# Fitting a minibinder to a CheB methylesterase domain

How can a small helical protein cover exposed aromatic rings, prolines and methionines while satisfying the polar groups among them? That is the problem posed by this site on the CheB-type methylesterase domain of protein-glutamate methylesterase/protein-glutamine glutaminase 1 from Oleidesulfovibrio alaskensis.

Target: GKPVRDVVAIGVSTGGPPAVQKVLSRLPQDFPVGIVIAQHMPAAFTGPFAKRLDGVCAIAVKEAEDGEMLMPGKAYIAPGGKHVRVRNTRGRLTLEVSAEPAEALYKPSANELMESAGLALGRRSLGVILTGMGSDGLEGIKVLKQKGGHALAQSDSTCVVYGMPKAIVDAGLADSVVDIDDMAQAIMNAVYK

Starting 91-residue binder: MSRELFRKYSLKELEEVLERLREEFRRGGDPEDVFKRAMELLFAVFYQGYFHGVDDSSEDRKRLKREAIEFGEELEKKVKEERRRRRRRRR

Computed backbone of the complex, before any changes:
Amino acid sequence: GKPVRDVVAIGVSTGGPPAVQKVLSRLPQDFPVGIVIAQHMPAAFTGPFAKRLDGVCAIAVKEAEDGEMLMPGKAYIAPGGKHVRVRNTRGRLTLEVSAEPAEALYKPSANELMESAGLALGRRSLGVILTGMGSDGLEGIKVLKQKGGHALAQSDSTCVVYGMPKAIVDAGLADSVVDIDDMAQAIMNAVYK
Amino acid sequence: MSRELFRKYSLKELEEVLERLREEFRRGGDPEDVFKRAMELLFAVFYQGYFHGVDDSSEDRKRLKREAIEFGEELEKKVKEERRRRRRRRR
């Protein structure tokens, strides 16, 4: 089949590193789209986190760099202290890495990532909200859904903290609610359907 | 990876940080500054399970996790409320 999504955007906080690893480590090397991840995490840790994931995943994983192309079979971890946004210039997908807005409560912000993915790709965007405290990502998912994007939320029973996914579910914005062990398959399904 | 980056913290060390942050908040410390440091604590509390294989099933560690989450949620609400009040006053 031919993919119907061009990006997977993942927002995550408390309990995130194991959850992200479960998702990414189960994706095939030839996964057809790029993945961008806003994990609430201090700046010192996002590089080492990306390196650890790269060592255990079939897909390549790196910390995101400003201006680089979003490539299939790669996952990009937003640097702590900064935001990552998806940009689309006549079909060329790139990542913007910026410290702005400096006043954001969370850096990286799941809201900034999800909003940008929705604006850049509309129906071809896939947003995924995993375990985390608070509700970062909700406003971004609202925009993503308004633009026709698809949204997955981690199930209550598999979350370390059922905050961020709960916000999506309570707002009626989750197209599916998925246990963490099934999330990689759900992502693959959504990329092709 | 660096030993300092992945250093194990004792439960006592983490509990002391939590109590210090609670005290700073009670004394009127800047909610946004306390929140930032509370998020770093929360990350540290959960980090050890992922990177160091620390036994997360102990009742003391489970209690610390719950308390850190609850404090972080309290602070987030406070920060959001104060930001909303600032926006209204500017209008």

All structures and binding outcomes here are computed predictions, not measurements. Each candidate modifies the best design so far, the incumbent. Swapped residues belong to the binder, and the partners they touch belong to the target.

## Candidate 1

Problem: Binder Glu73 rests on target Met133, and binder Glu76 hydrogen-bonds to target Tyr106. What do Glu73Trp and Glu76His do?

Solution: Predicted affinity holds steady, so the incumbent stays. Trp73 spreads across Met133, Gly134, Val161 and Gly163, while His76 leaves Tyr106 for Gly134. The broader coverage brings no evident benefit.

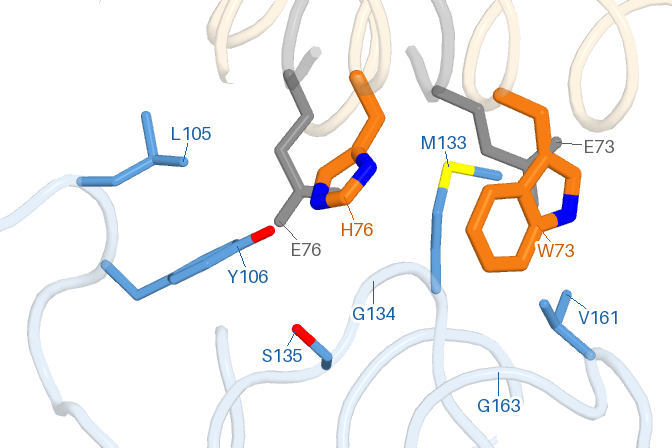
Glu73Trp and Glu76His near target Tyr106, Met133 and Val161, with old side chains gray, new ones orange and target residues blue. The close-ups each come from a single predicted structure, whose polar contacts are dashed; the text goes by what most predictions agree on, which may be fewer bonds.

## Candidate 2

Problem: Binder Met39 touches Met133 and Tyr47 touches Phe45; Leu11 and Gln48 lack stable partners. How do Leu11Phe, Met39Gln, Tyr47His and Gln48Ser fare?

Solution: Predicted binding is similar, and none is kept. His47 settles against Thr14, Gly15 and Pro17, but Gln39 only grazes Met133 and Tyr106. A gain and a loss may cancel.

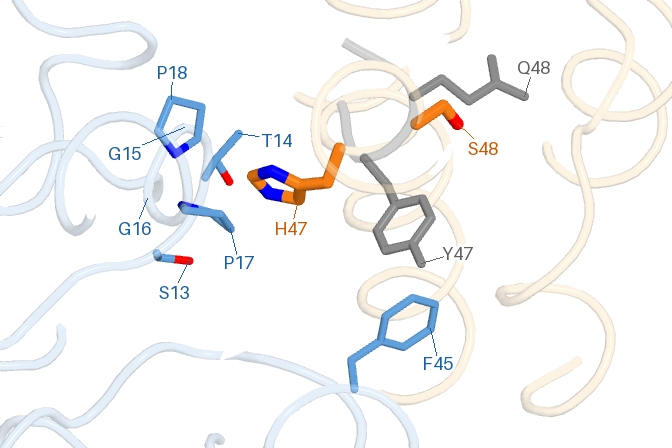
Tyr47His and Gln48Ser near target Thr14, Gly15, Pro17 and Phe45.

## Candidate 3

Problem: Binder Glu4 has no lasting contact, and Tyr47 lies against Phe45. What follows from Glu4Met with Tyr47His?

Solution: The pair is predicted to boost binding and joins the incumbent. Met4 stays unengaged, while His47 meets Thr14 and Pro17 and hydrogen-bonds to Gly15's backbone. Its compact polar ring probably suits this exposed backbone, though the swap is not isolated.

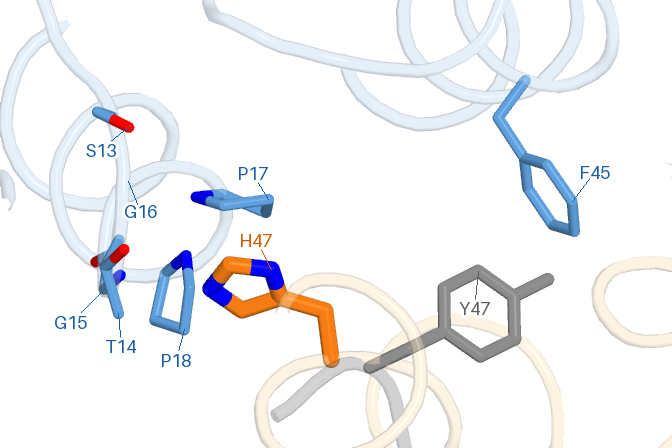
Tyr47His beside target Thr14, Gly15 and Pro17.

## Candidate 4

Problem: Binder Glu73 contacts Met133, and Glu76 bonds to Tyr106. What happens with Glu73Asp and Glu76Leu?

Solution: Predicted affinity falls, and both are dropped. The replacements merely brush the target, the Tyr106 bond disappears, and binder Met39 leaves Met133. Loosening several neighboring contacts at once may be the cost.

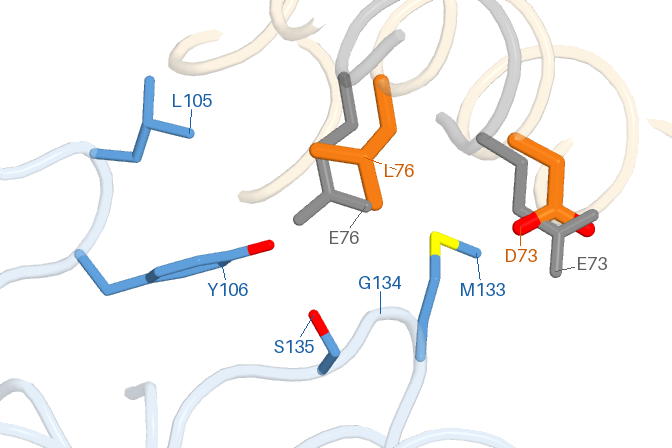
Glu76Leu and Glu73Asp near target Tyr106 and Met133.

## Candidate 5

Problem: Binder Phe51 now nestles among Met41, Phe45 and Phe49. Glu73 touches Met133, while Arg83 touches Leu105 and bonds to Glu103's backbone. What about Phe51Tyr, Glu73Tyr and Arg83Asn?

Solution: This candidate is predicted to bind far more weakly and is discarded. Tyr73 adds a bond to Gly134's backbone, but Tyr51 retains only Phe45 and Asn83 disengages. Plausibly, the hydroxyl at 51 suits the oily patch poorly and asparagine is too short.

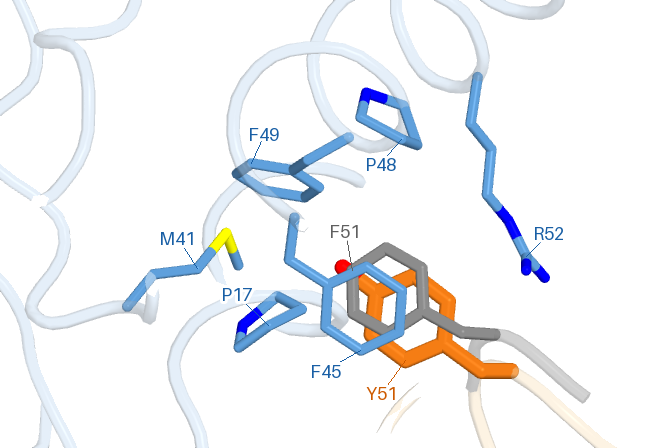
Phe51Tyr with target Met41, Phe45 and Phe49.

## Candidate 6

Problem: Binder Glu76 bonds to Tyr106, while Lys80 touches Leu105 and bonds to Ser135. Where do Glu76Leu and Lys80Ser lead?

Solution: Predicted affinity hardly moves, and the incumbent stands. Both hydrogen bonds vanish, while binder Phe35 and Leu42 gain Met133. Such bonds may be worth little where water competes for them.

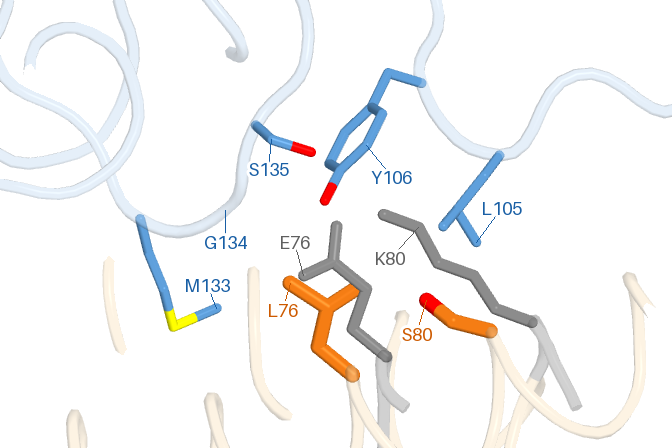
Glu76Leu and Lys80Ser near target Leu105, Tyr106 and Ser135.

## Candidate 7

Problem: Binder His47 bonds to Gly15, Phe51 occupies the Met41 patch, Ile69 touches Val161, and Glu73 touches Met133. How do His47Ala, Phe51Trp, Ile69Val and Glu73Phe compare?

Solution: Together they are predicted to diminish binding, so none survives. Ala47 disengages, Trp51 shifts from Met41 toward Pro48 and Arg52, and Val69 and Phe73 both touch Val161. The lost backbone bond and displaced ring are likely contributors.

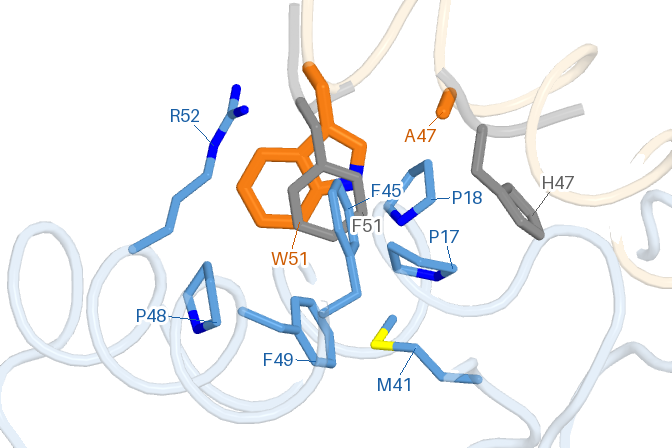
Phe51Trp and His47Ala near target Pro17, Met41, Phe45 and Arg52.

## Candidate 8

Problem: Binder Leu5 touches Phe45, Ile69 touches Val161, Gly72 grazes Met133, and Phe6 currently lacks a stable partner. What do Leu5Glu, Phe6Tyr, Ile69Lys and Gly72Asn bring?

Solution: Predicted affinity rises, making this the incumbent. Tyr6 covers target Ala44, Phe45 and Pro48, Asn72 rests on Met133, and Lys69 keeps Val161, while Glu5 only skims Phe45. New packing at 6 and 72 may share the credit.

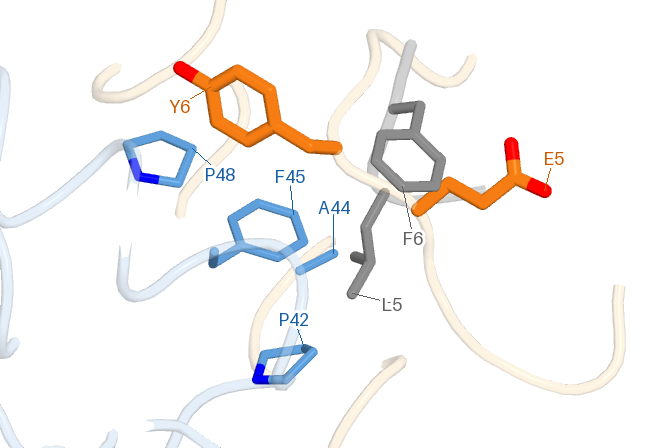
Phe6Tyr and Leu5Glu beside target Ala44, Phe45 and Pro48.

## Candidate 9

Problem: Binder Tyr6 covers target Ala44, Phe45 and Pro48; Glu40 touches Pro42; Lys80 brushes Tyr106 and Ser135. What comes of Tyr6Met, Glu40Ile and Lys80Trp?

Solution: The design is predicted to bind more weakly and is set aside. Trp80 reaches Leu105, but Met6 misses target Ala44 and Ile40 leaves Pro42. Thinner coverage there may contribute.

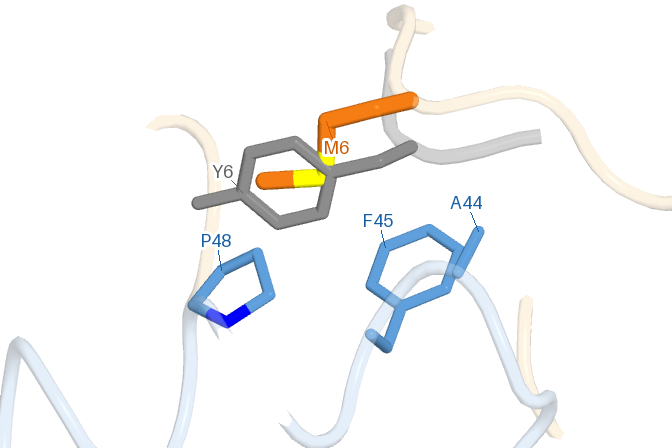
Tyr6Met near target Ala44, Phe45 and Pro48.

## Candidate 10

Problem: Binder Phe43 contacts Pro17, Met41, Pro42 and Phe45, with Tyr6 and Lys80 placed as before. Do Tyr6Phe, Phe43His and Lys80Leu matter?

Solution: Predicted binding stays level, so nothing carries forward. Phe6 keeps tyrosine's partners, His43 keeps all but Pro17, and Leu80 grazes Leu105. Flat rings at 6 and 43 apparently preserve enough packing.

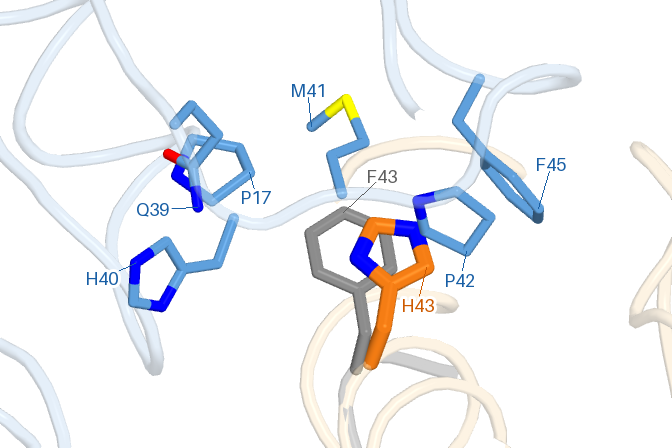
Phe43His among target Pro17, Met41, Pro42 and Phe45.

## Candidate 11

Problem: Binder Met4 skims target Pro42, Ala44 and Phe45, Glu73 touches Met133, and Val34 and Arg61 lack partners. What of Met4Asp, Val34Ile, Arg61Tyr and Glu73Asp?

Solution: The incumbent remains, with predicted affinity essentially unchanged. Both aspartates make only faint contact, and Ile34 and Tyr61 stay unengaged. Binder Tyr6 loses target Ala44 and Glu40 loses Pro42, so those losses alone cannot explain candidate 9.

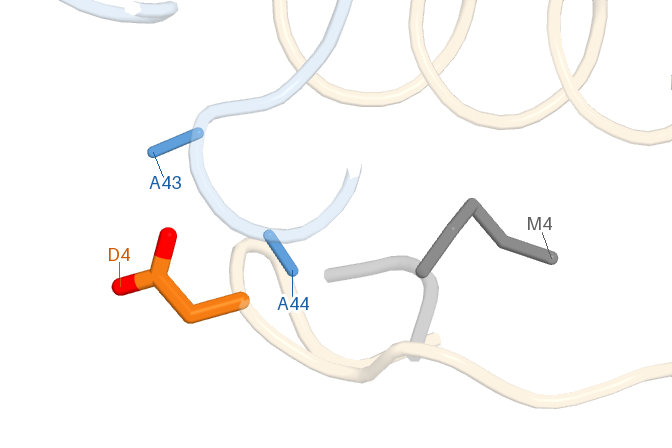
Met4Asp near target Ala43 and Ala44, with the old binder overlaid on the new pose.

## Candidate 12

Problem: Binder Tyr50 contacts Pro17, Pro18 and Phe49 and hydrogen-bonds to Gln21 and, through backbone, Arg52. Tyr6 covers the Phe45 patch, while Asn72 and Glu73 touch Met133. How do Tyr6Leu, Tyr50Pro, Asn72Val and Glu73Trp fare?

Solution: Predicted affinity falls sharply, and all are rejected. Pro50 and Leu6 touch only Phe45, Val72 grazes Met133, and Trp73 disengages. Proline is the leading suspect, since it removes tyrosine's network and tends to disrupt helices.

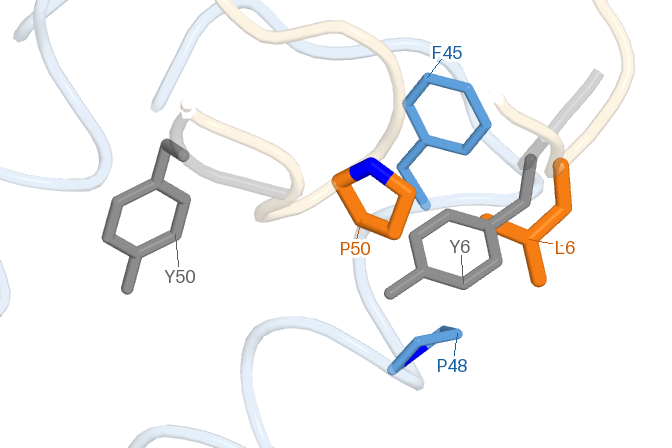
Tyr50Pro and Tyr6Leu near target Phe45 and Pro48, with the old binder overlaid on the new pose.

## Candidate 13

Problem: Binder Met4 skims the Phe45 patch, Arg37 lacks partners, Lys69 touches Val161, and Glu76 bonds to Tyr106. What do Met4Asn, Arg37Glu, Lys69Val and Glu76Leu change?

Solution: Predicted binding is comparable, leaving the incumbent in place. Asn4, Val69 and Leu76 make glancing contacts, and Glu37 has no steady one. Binder Arg3 gains a backbone bond to target Ala44, perhaps offsetting small losses.

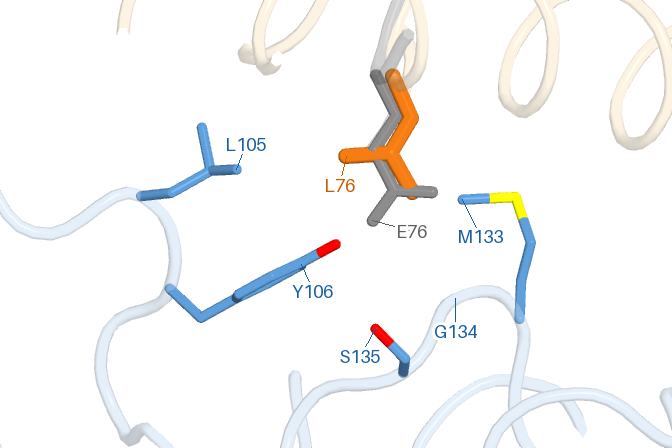
Glu76Leu near target Leu105, Tyr106 and Met133.

## Candidate 14

Problem: Binder Met4 skims the patch that Tyr6 covers, Tyr50 bonds to Gln21, and Lys80 brushes Tyr106 and Ser135. What follows Met4Arg, Tyr6Arg, Tyr50Phe and Lys80Leu?

Solution: These swaps are predicted to diminish binding and are dropped. Arg4 disengages, Arg6 keeps tyrosine's partners, and Leu80 meets Leu105. Phe50 preserves the packing but loses the Gln21 bond, suggesting that the hydroxyl matters, although the arginines could also contribute.

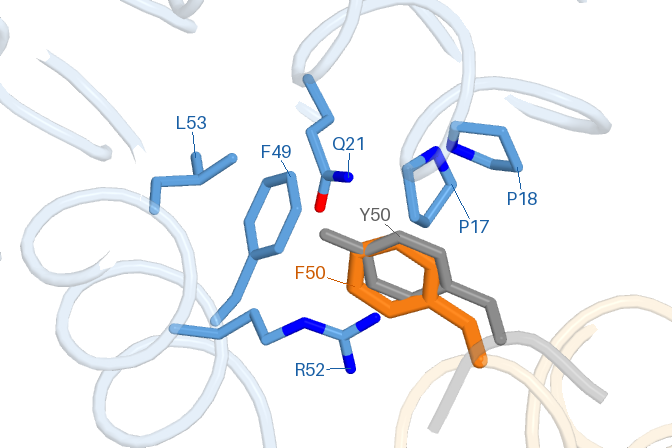
Tyr50Phe among target Pro17, Pro18, Gln21, Phe49 and Arg52.

## Candidate 15

Problem: Binder Ala44 and Arg61 have no lasting contacts, and Glu76 bonds to Tyr106. What results from Ala44Val, Arg61Tyr and Glu76Leu?

Solution: This candidate is predicted to bind slightly more tightly and becomes the incumbent. Val44 reaches Phe45, Tyr61 stays unengaged, and Leu76 brushes the Tyr106 region. Valine's added nonpolar contact is the likeliest cause, since the other swaps appear earlier without benefit.

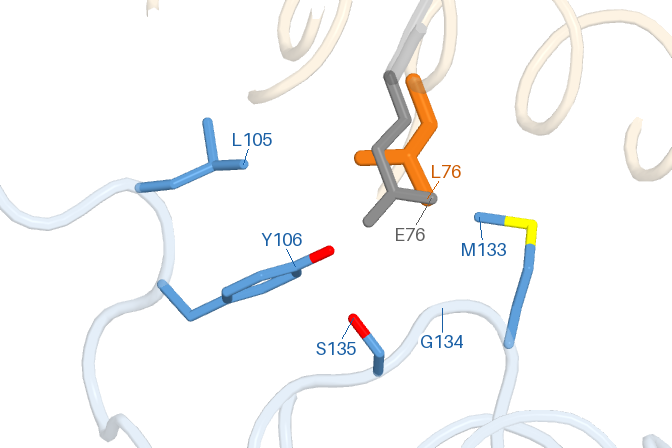
Glu76Leu beside target Leu105, Tyr106, Met133 and Gly134.

## Candidate 16

Problem: Binder Arg3 grazes Ala43, Met4 skims the Phe45 patch, Arg22 lacks partners, and Lys69 touches Val161. How about Arg3Lys, Met4Asp, Arg22Gln and Lys69Val?

Solution: Predicted affinity is about the same, and the incumbent stays. Lys3 forms a backbone bond with target Ala44, Asp4 and Val69 touch only lightly, and Gln22 remains unengaged. This peripheral bond seems to add little.

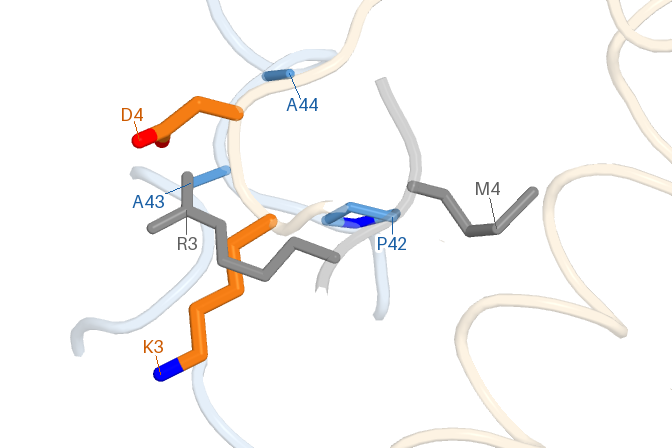
Arg3Lys and Met4Asp near target Pro42, Ala43 and Ala44.

## What this target wants

The best design is candidate 15, predicted to bind far more tightly than the start. It carries Glu4Met, Leu5Glu, Phe6Tyr, Ala44Val, Tyr47His, Arg61Tyr, Ile69Lys, Gly72Asn and Glu76Leu.

Final binder: MSRMEYRKYSLKELEEVLERLREEFRRGGDPEDVFKRAMELLFVVFHQGYFHGVDDSSEDYKRLKREAKEFNEELLKKVKEERRRRRRRRR

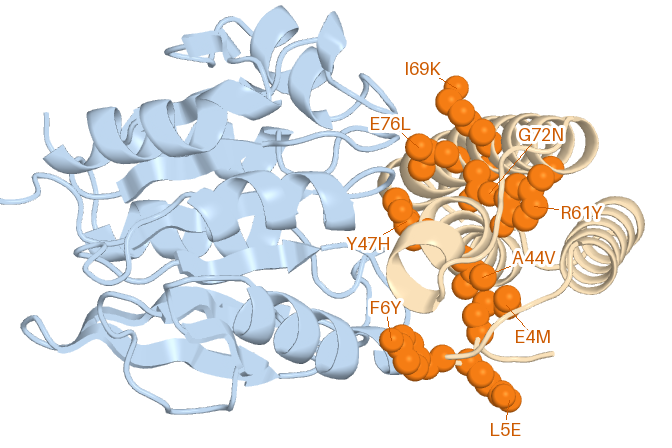
The final complex, with the target pale blue, the binder pale orange and side chains that differ from the start as orange spheres.

The predictions favor an interface centered on the binder's second helix. Tyr50 offers a ring to target Pro17, Pro18 and Phe49 and hydrogen bonds to Gln21 and Arg52, while His47 bonds to Gly15's backbone. Binder Phe43, Val44 and Phe51 cover the nonpolar patch around target Phe45, helped by an aromatic ring at position 6. Binder Phe35 and Phe46 also pack against the target but are never varied.

On the third helix, the favored design places Asn72 on target Met133 and extends Arg83 to Glu103's backbone, while positions 76 and 80 tolerate losing their hydrogen bonds. Because swaps come in groups, individual lessons remain inferences. With that caution, the predictions favor avoiding proline or phenylalanine at 50, alanine at 47, tyrosine or tryptophan at 51, and a short side chain at 83.